# Nanobody variants against a KEOPS complex subunit

The target is a KEOPS complex subunit from Methanonatronarchaeia.

Target sequence: MREPEVMGKLELETDSPEVVYGAVEPDNLPNIKTEVTDGKVVFRYTFDNIRQAIASLDDILKCVDVAEEVDSLWK

Starting nanobody, numbered sequentially along the chain: DVQLVESGGGLVQAGGSLGLSCAASGTIYRIKAMGWYRQAPGKQREMVATSIGERGKMYADSAKGRFTISRDNAKNTVYLQMNSLKPEDTAVYYCNYILIGPNGDEYDYWGQGTQVTVSS

Computed backbone of the complex, before any changes:
Amino acid sequence: MREPEVMGKLELETDSPEVVYGAVEPDNLPNIKTEVTDGKVVFRYTFDNIRQAIASLDDILKCVDVAEEVDSLWK
Amino acid sequence: DVQLVESGGGLVQAGGSLGLSCAASGTIYRIKAMGWYRQAPGKQREMVATSIGERGKMYADSAKGRFTISRDNAKNTVYLQMNSLKPEDTAVYYCNYILIGPNGDEYDYWGQGTQVTVSS
């Protein structure tokens, strides 16, 4: 029996939504759509299975962490 | 080695609430994800909720708005608060940890399951 698709969204509040968007959106593949709405970055996703979803979202969240850290002007 | 201990299952009337917990014991190097799955009789196991890193949460459509996943990193414990329970939520609930070992390898650990029964 085939595994069900995993569909959903992840909303992230961030002080730097445009910086986060710019860091992740160019590398997003067809199964992830990224948008900025009112101080949030929203990832809408569709994956073939849960393991793909976990791996991909983990990668995105790591990229978000890096983008936010780099945006800090006084490191 | 790592062992998972689930608790909090039981019998509850429709509309009620239950809280599940799953504590990991043993040597844990890094946790990638912690989550809850369920399997009702005659059905396939399905994801209910997953916590990824510090900020990522996924929920099955059937759980959205009713269930909340949370974690306590100091205790290596994941929780599932289930509200507005329905008879169709009746299932054995399993916790799952995806751990990263010192070599970078991924390992799946599963609890033994806890029965949740929702009466009408």
């Amino acid at each position: 029996m085939r595994e069900p698709e995993v569909m959903g969204k992840l909303e992230l509040e961030t002080d730097s939504p445009e910086v986060v968007y710019g860091a992740v959106e160019p590398d997003n593949l067809p199964n992830i759509k990224t948008e900025v709405t009112d101080g949030k970055v929203v990832f809408r996703y569709t994956f073939d299975n849960i393991r793909q979803a976990i791996a991909s979202l983990d990668d995105i969240l790591k990229c978000v962490d890096v983008a936010e850290e780099v945006d800090s002007l006084w490191k | 080695d790592v062992q998972l201990v689930e608790s909090g299952g039981g019998l509850v009337q429709a509309g009620g609430s239950l809280g599940l917990s799953c504590a990991a014991s043993g040597t844990i190097y890094r946790i990638k994800a912690m989550g809850w799955y369920r399997q009702a009789p005659g059905k396939q196991r399905e994801m209910v909720a997953t916590s990824i890193g510090e900020r990522g949460k996924m929920y099955a459509d059937s759980a959205k708005g009713r269930f909340t996943i949370s974690r306590d990193n100091a205790k290596n414990t994941v929780y599932l608060q289930m509200n507005s329970l329905k008879p169709e939520d009746t299932a054995v609930y399993y916790c799952n940890y995806i751990l990263i070992g010192p070599n970078g390898d991924e390992y799946d650990y599963w609890g033994q399951g806890t029965q949740v029964t929702v009466s009408s």

All structures and binding effects here are computer predictions, not measurements.

## 1. What happens when the binder's Met58 goes to Ile and Asp108 to Gly?

Result: This candidate is predicted to bind much worse than the reference, the best design so far, which here is the starting nanobody. In the reference, Met58 in CDR2 lies against the target's Tyr45, Ala53 and Leu57, and Asp108 in CDR3 forms a salt bridge with target Arg51. The candidate has no reliable binding arrangement. Isoleucine's shorter reach and the lost charge could each be responsible.

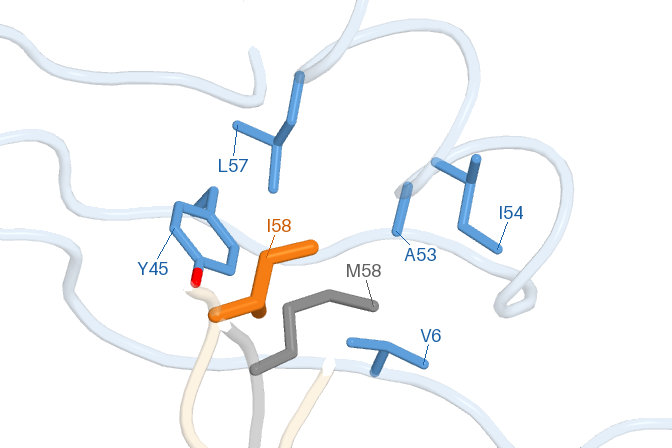
Met58 to Ile near target Tyr45, Ala53 and Leu57, with the old side chain gray, the new one orange and target residues blue. Throughout, dashed lines are the polar contacts of just the one model drawn; some don't hold up in repeat predictions, and the text doesn't count them.

## 2. How does the binder fare with Ile52 to Val and Ile98 to Leu?

Result: The predicted effect is negative. Ile52 in CDR2 rests on the target's helical residues Ile54, Leu57, Asp58 and Leu61, while Ile98 in CDR3 meets target Ile54. Valine removes a carbon and leucine moves a branch, which may loosen the fit, though the new complex is too uncertain to show this.

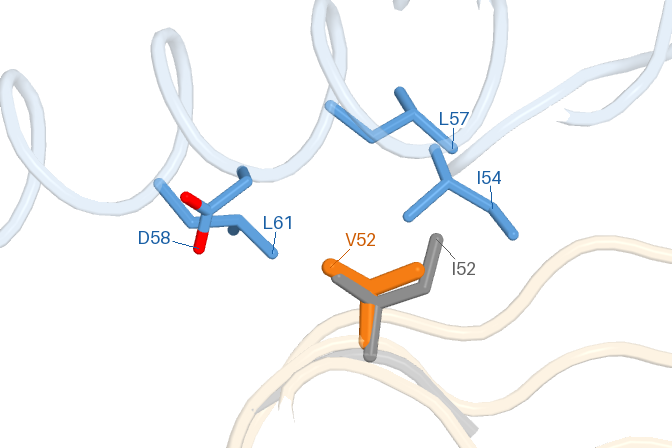
Ile52 to Val beside target Ile54, Leu57, Asp58 and Leu61.

## 3. What about Lys57 to Arg together with Ile98 to Leu?

Result: The pair is expected to reduce affinity sharply, and no dependable complex emerges. The binder's Lys57 in CDR2 only grazes target Leu10, and arginine keeps its charge. Leu98 again reshapes a side chain that meets target Ile54, making it a suspect, but it is not tested alone.

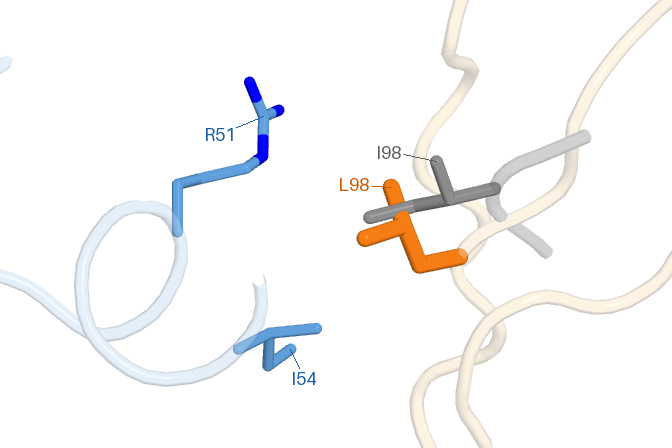
Ile98 to Leu near target Arg51 and Ile54.

## 4. What follows from Ala33 to Leu, Arg55 to Tyr and Ile98 to Phe?

Result: The candidate is predicted to bind far more weakly and cannot be placed with confidence. In the reference, Arg55 in CDR2 lies along target Leu12, hydrogen-bonds to the Glu13 backbone and pairs with Asp65 and Glu68. Tyrosine cannot make those salt bridges. Leu33 in CDR1 and Phe98 may also crowd target Ile54.

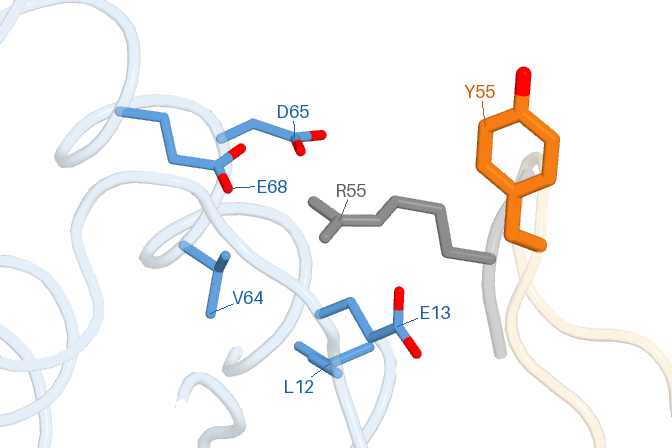
Arg55 to Tyr, overlaid on the reference complex, near target Leu12, Glu13, Asp65 and Glu68.

## 5. How do Ile98 to Val and Asp108 to Gly affect binding?

Result: The predicted effect is strongly negative. Both replacements take something from CDR3: valine offers less surface to target Ile54, and glycine has no charge for target Arg51. Either loss might explain why the model finds no convincing placement.

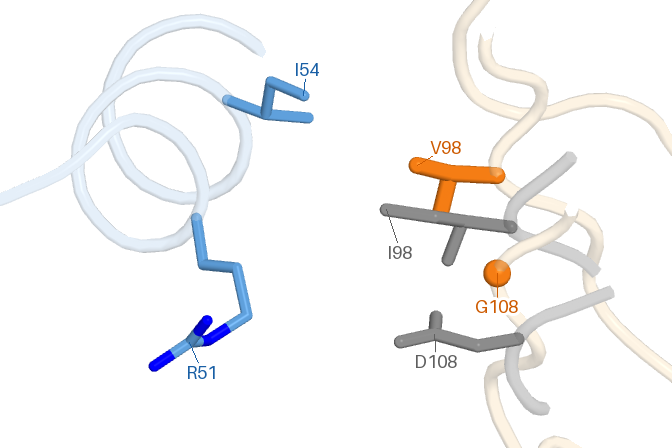
Ile98 to Val and Asp108 to Gly near target Arg51 and Ile54.

## 6. What do Gly53 to Arg and Pro102 to Glu do?

Result: This candidate is predicted to bind better and becomes the reference. Gly53 in CDR2 has no lasting contact, whereas Arg53 forms a salt bridge with target Asp58, hydrogen-bonds to its backbone and lies across Leu61 and Lys62. The binder's Met58 also reaches target Ile50. Position 102 in CDR3 stays off the target, so arginine is the likelier cause, although both replacements arrive together and are carried forward.

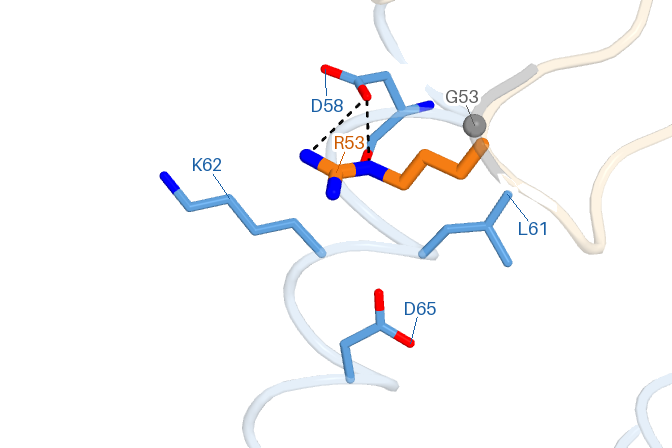
Gly53 to Arg beside target Asp58, Leu61, Lys62 and Asp65.

## 7. What happens with Arg53 to Tyr and Met58 to Ala?

Result: Affinity is expected to fall steeply, with no trustworthy complex. Tyrosine cannot keep the binder's charge pair with target Asp58, and alanine is probably too short to cover target Tyr45, Ile50, Ala53 and Leu57 as methionine does.

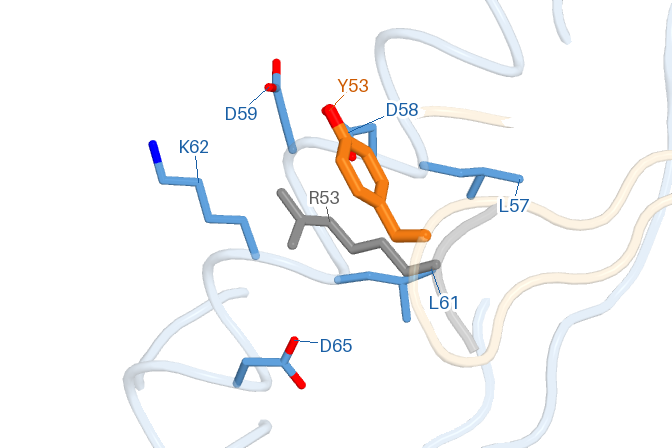
Arg53 to Tyr, overlaid on the reference complex, near target Asp58, Leu61 and Lys62.

## 8. How do Ile52 to Val, Arg53 to Leu and Glu106 to Leu compare?

Result: This combination is predicted to bind much worse, and its position on the target is unresolved. The binder's Val52 has less bulk for the helical surface, and Leu53 offers no charge to target Asp58. Glu106 in CDR3 has no steady contact to lose, so the CDR2 replacements seem likelier culprits.

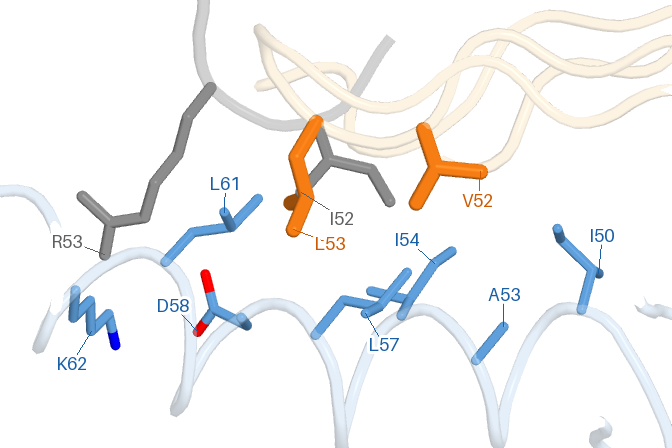
Arg53 to Leu and Ile52 to Val near target Ile54, Leu57, Asp58 and Leu61.

## 9. What is the effect of Arg53 to Lys with Arg55 to Tyr?

Result: The predicted effect is strongly negative, leaving no reliable structure. Lysine keeps the charge facing target Asp58 but has fewer hydrogen-bond donors. Tyr55 gives up the pairing with target Asp65 and Glu68, as in candidate 4, so this result says little about lysine alone.

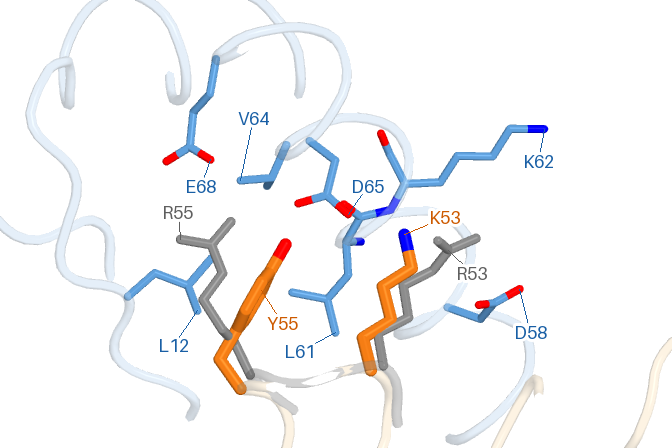
Arg55 to Tyr and Arg53 to Lys, overlaid on the reference complex, near target Asp58, Asp65 and Glu68.

## 10. What comes of Thr50 to Val, Ile52 to Phe and Glu106 to Asp?

Result: The candidate is predicted to bind more tightly, and all three replacements enter the reference. Phe52 keeps isoleucine's contacts and extends to Leu10 on a target strand. Position 50 in CDR2 trades target Ile54 for Ile50, and Asp106 pairs with target Arg51.

The binder's Tyr59 also gains a backbone hydrogen bond with target Lys9, and its Asp61 a salt bridge with target Arg44. These gains may outweigh the packing lost by the binder's Lys32, Ala33 and Met47, and Lys32's new closeness to the like-charged target Arg51.

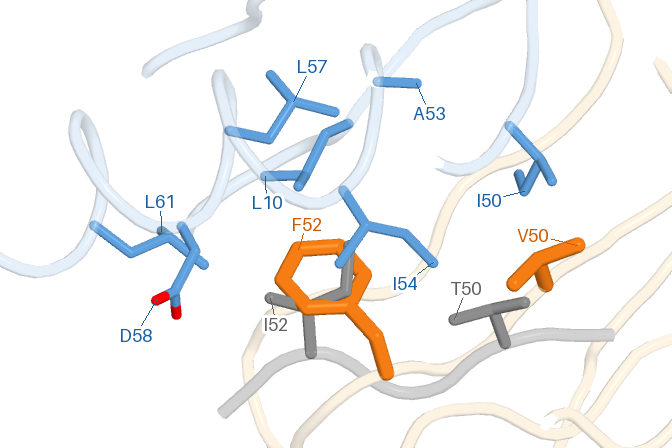
Ile52 to Phe and Thr50 to Val near target Leu10, Ile50, Ile54 and Leu57.

## 11. How does the binder respond to Ala33 to Pro and Arg53 to Glu?

Result: It is predicted to bind far more weakly. Arg53, which in this reference pairs with target Asp58 and Asp65, gives way to a negative charge close to Asp58. The binder shifts, and its Tyr59 loses the backbone bond to target Lys9. Pro33 gains contact with target Ile54 and Asp58, apparently too little to offset the likely repulsion.

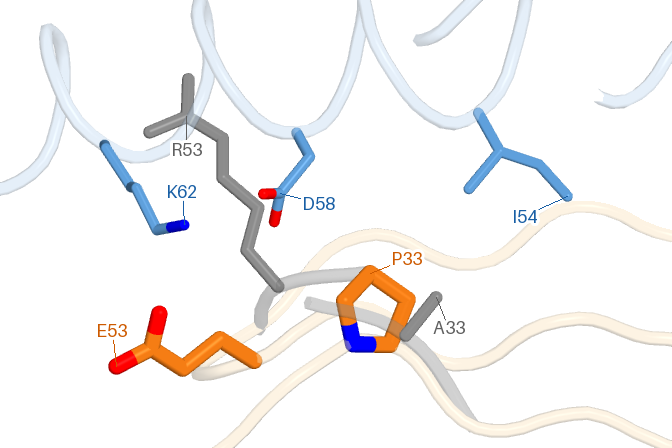
Arg53 to Glu and Ala33 to Pro near target Ile54, Asp58 and Lys62, with the reference overlaid on the candidate's complex.

## 12. What about Phe52 to Leu with Gly101 to Asp?

Result: These replacements are expected to reduce affinity. Leu52 keeps target Leu10, Leu57, Asp58 and Leu61 but loses Ile54. The binder's Lys32 gains a salt bridge with target Asp58, and its Met47 takes over target Ile50 from Val50 and Met58. Position 101 in CDR3 has no stable contact before or after, and the contacts do not clearly explain the decline.

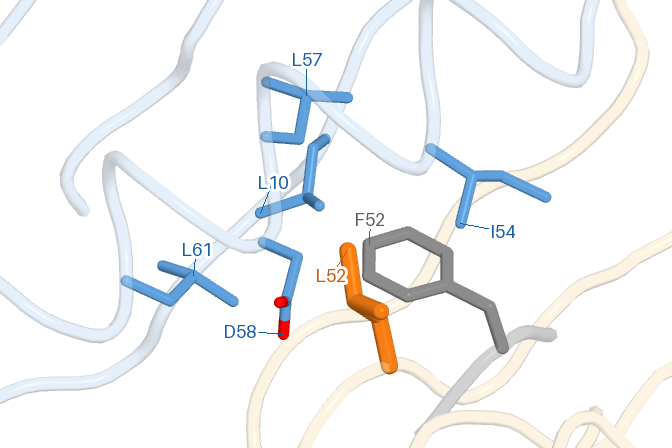
Phe52 to Leu beside target Leu10, Ile54, Leu57 and Leu61.

## 13. What do Phe52 to Ile, Met58 to Leu and Asp106 to Gly change?

Result: The candidate is predicted to bind much worse. Ile52 loses target Leu10 and Leu61, the binder's Leu58 loses target Ile50 and Ala53, and Gly106 cannot pair with target Arg51. The bonds from binder Arg53 to target Asp65 and from binder Tyr59 to target Lys9 also disappear. The cost probably reflects several of these losses.

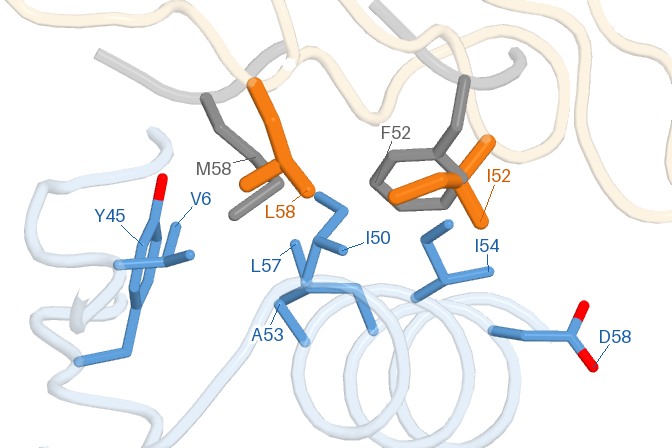
Met58 to Leu and Phe52 to Ile near target Tyr45, Ile50, Ala53 and Leu57.

## 14. What happens with Phe52 to Ile, Arg53 to Gly and Gly56 to Ala?

Result: The predicted effect is negative. Ile52 again misses target Leu10 and Leu61, and Gly53 gives up the salt bridges to target Asp58 and Asp65. The binder shifts and loses its bonds to target Lys9 and Arg44. Two new contacts may partly compensate: Ala56 in CDR2 rests on target Leu10, and binder Arg30 pairs with target Asp58, though close to the positive Lys62.

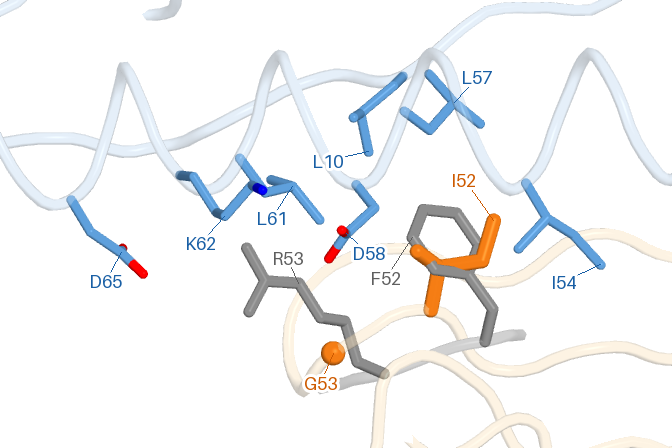
Phe52 to Ile and Arg53 to Gly near target Leu10, Asp58, Leu61 and Asp65.

## 15. How does Val50 to Thr combine with Phe52 to Leu?

Result: The pair is expected to enhance affinity, and this candidate becomes the reference. Thr50 makes no lasting contact, while framework Met47 covers target Ile50. Leu52 keeps phenylalanine's partners except target Ile54. The binder's Lys32 leaves target Arg51 to pair with Asp58, a plausible gain, although binder Asp61 loses target Arg44.

Candidate 12 shows much the same contacts with the opposite outcome. The difference lies in Thr50, the retained Gly101 or both, so leucine alone cannot take the credit.

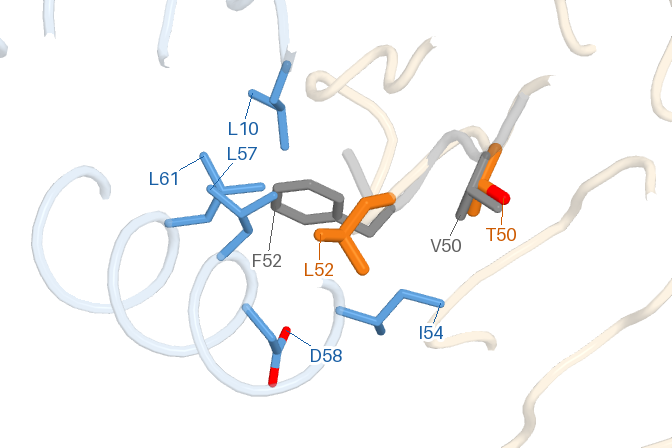
Phe52 to Leu and Val50 to Thr near target Leu10, Ile54, Leu57 and Leu61, with the reference overlaid on the candidate's complex.

## 16. What follows from Asn96 to Tyr and Ile98 to Leu?

Result: Binding is predicted to be far weaker, with no credible complex. Both CDR3 residues only brush target Arg51, and Ile98 also skims target Ile54. Such light contacts explain little, though tyrosine's bulk or leucine's shape might disturb the loop.

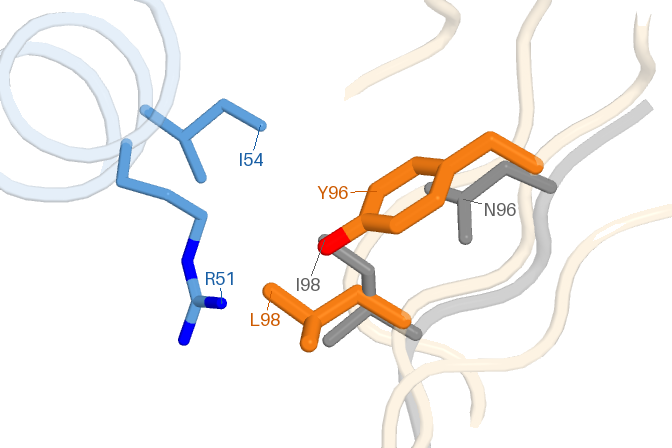
Ile98 to Leu and Asn96 to Tyr near target Arg51 and Ile54.

## 17. What is the effect of Lys32 to Tyr and Lys57 to Trp?

Result: This candidate is predicted to bind much worse. Tyr32 in CDR1 touches target Ile54 and Asp58 but offers Asp58 a hydrogen bond in place of a salt bridge. Trp57 keeps the backbone bond to target Glu11. The binder's Leu52 trades target Leu10 for Ile54, and its Asp106 pairs with target Arg51. Removing two positive charges near an acidic surface may matter, but the contacts hardly explain so large a drop.

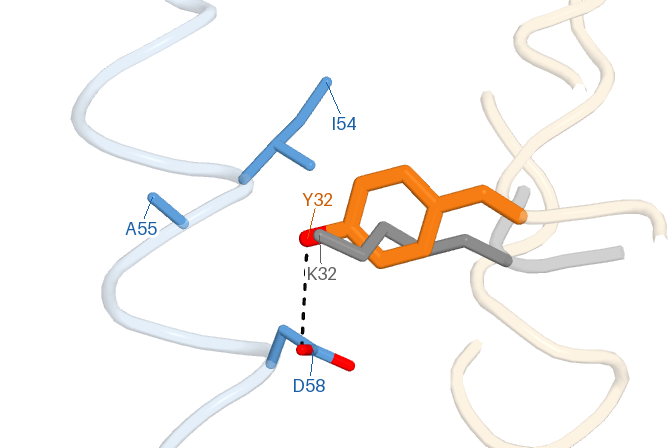
Lys32 to Tyr beside target Ile54, Ala55 and Asp58.

## 18. How do Leu52 to Ile and Arg53 to Phe fare?

Result: They are expected to reduce affinity greatly, and the binder's placement becomes uncertain. Leu52 reaches target Leu10, which isoleucine misses in earlier models. Phenylalanine could cover target Leu61 but cannot replace arginine's salt bridge with target Asp58.

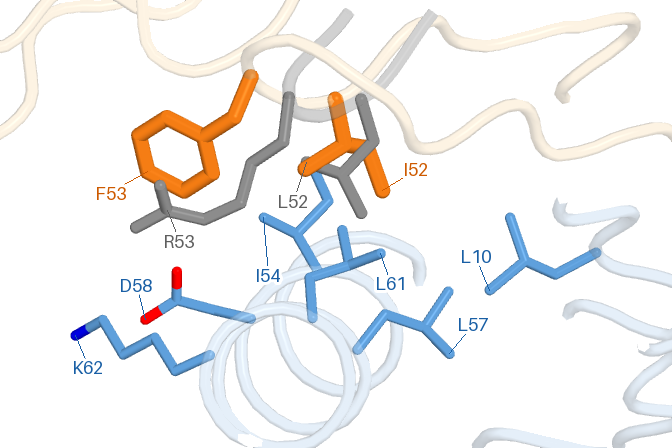
Leu52 to Ile and Arg53 to Phe near target Leu10, Asp58, Leu61 and Lys62.

## 19. What happens with Lys57 to Tyr and Asp108 to Pro?

Result: The predicted effect is strongly negative, and no well-defined complex forms. The binder's Lys57 bonds to target Glu11 through its backbone, which tyrosine could in principle preserve. Proline removes the charge that pairs with target Arg51 and may distort CDR3, making it the likelier, though unproven, cause.

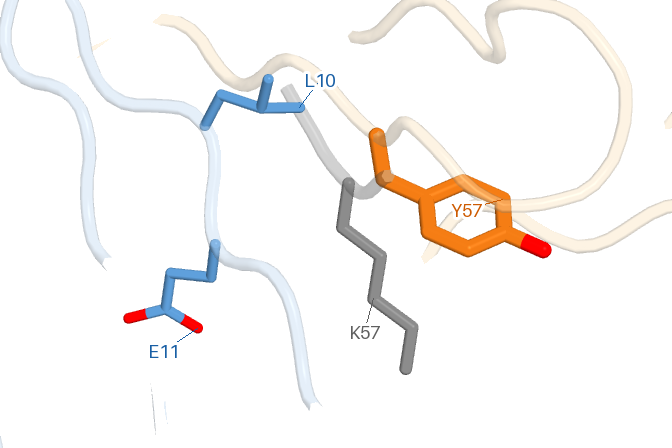
Lys57 to Tyr near target Leu10 and Glu11.

## The final design

Candidate 15 is the best overall. It is predicted to bind far better than the starting nanobody, with a confidently modelled interface. Its net replacements are Ile52 to Leu, Gly53 to Arg, Pro102 to Glu and Glu106 to Asp.

Final sequence: DVQLVESGGGLVQAGGSLGLSCAASGTIYRIKAMGWYRQAPGKQREMVATSLRERGKMYADSAKGRFTISRDNAKNTVYLQMNSLKPEDTAVYYCNYILIGENGDDYDYWGQGTQVTVSS

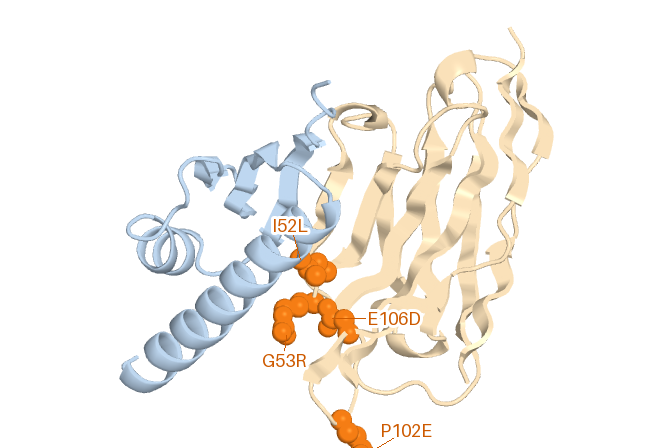
The final complex, with the target pale blue, the binder pale orange and the side chains that differ from the start as orange spheres.

## What does this target want from a binder?

The predictions favor a hydrophobic core, supplied mostly by CDR2. The binder's Leu52 covers target Leu10, Leu57 and Leu61, its long, flexible Met58 reaches Leu10, Tyr45, Ile54 and Leu57, and its Met47 covers Ile50. Both leucine and phenylalanine at position 52 reach target Leu10 and appear in improved designs.

Around that core, the predictions favor complementary charges: binder Lys32 and Arg53 for target Asp58, Arg55 for target Asp65 and Glu68, and Asp108 for target Arg51. The binder's Lys57, Tyr59 and Asp61 add backbone hydrogen bonds to Glu11, Lys9 and Met7 along a target strand.

The predictions argue against removing these charges, placing an acid at binder position 53, shrinking position 52 to valine, or replacing Met58 or Ile98. Every candidate changes several residues at once, so these preferences are inferred from combinations.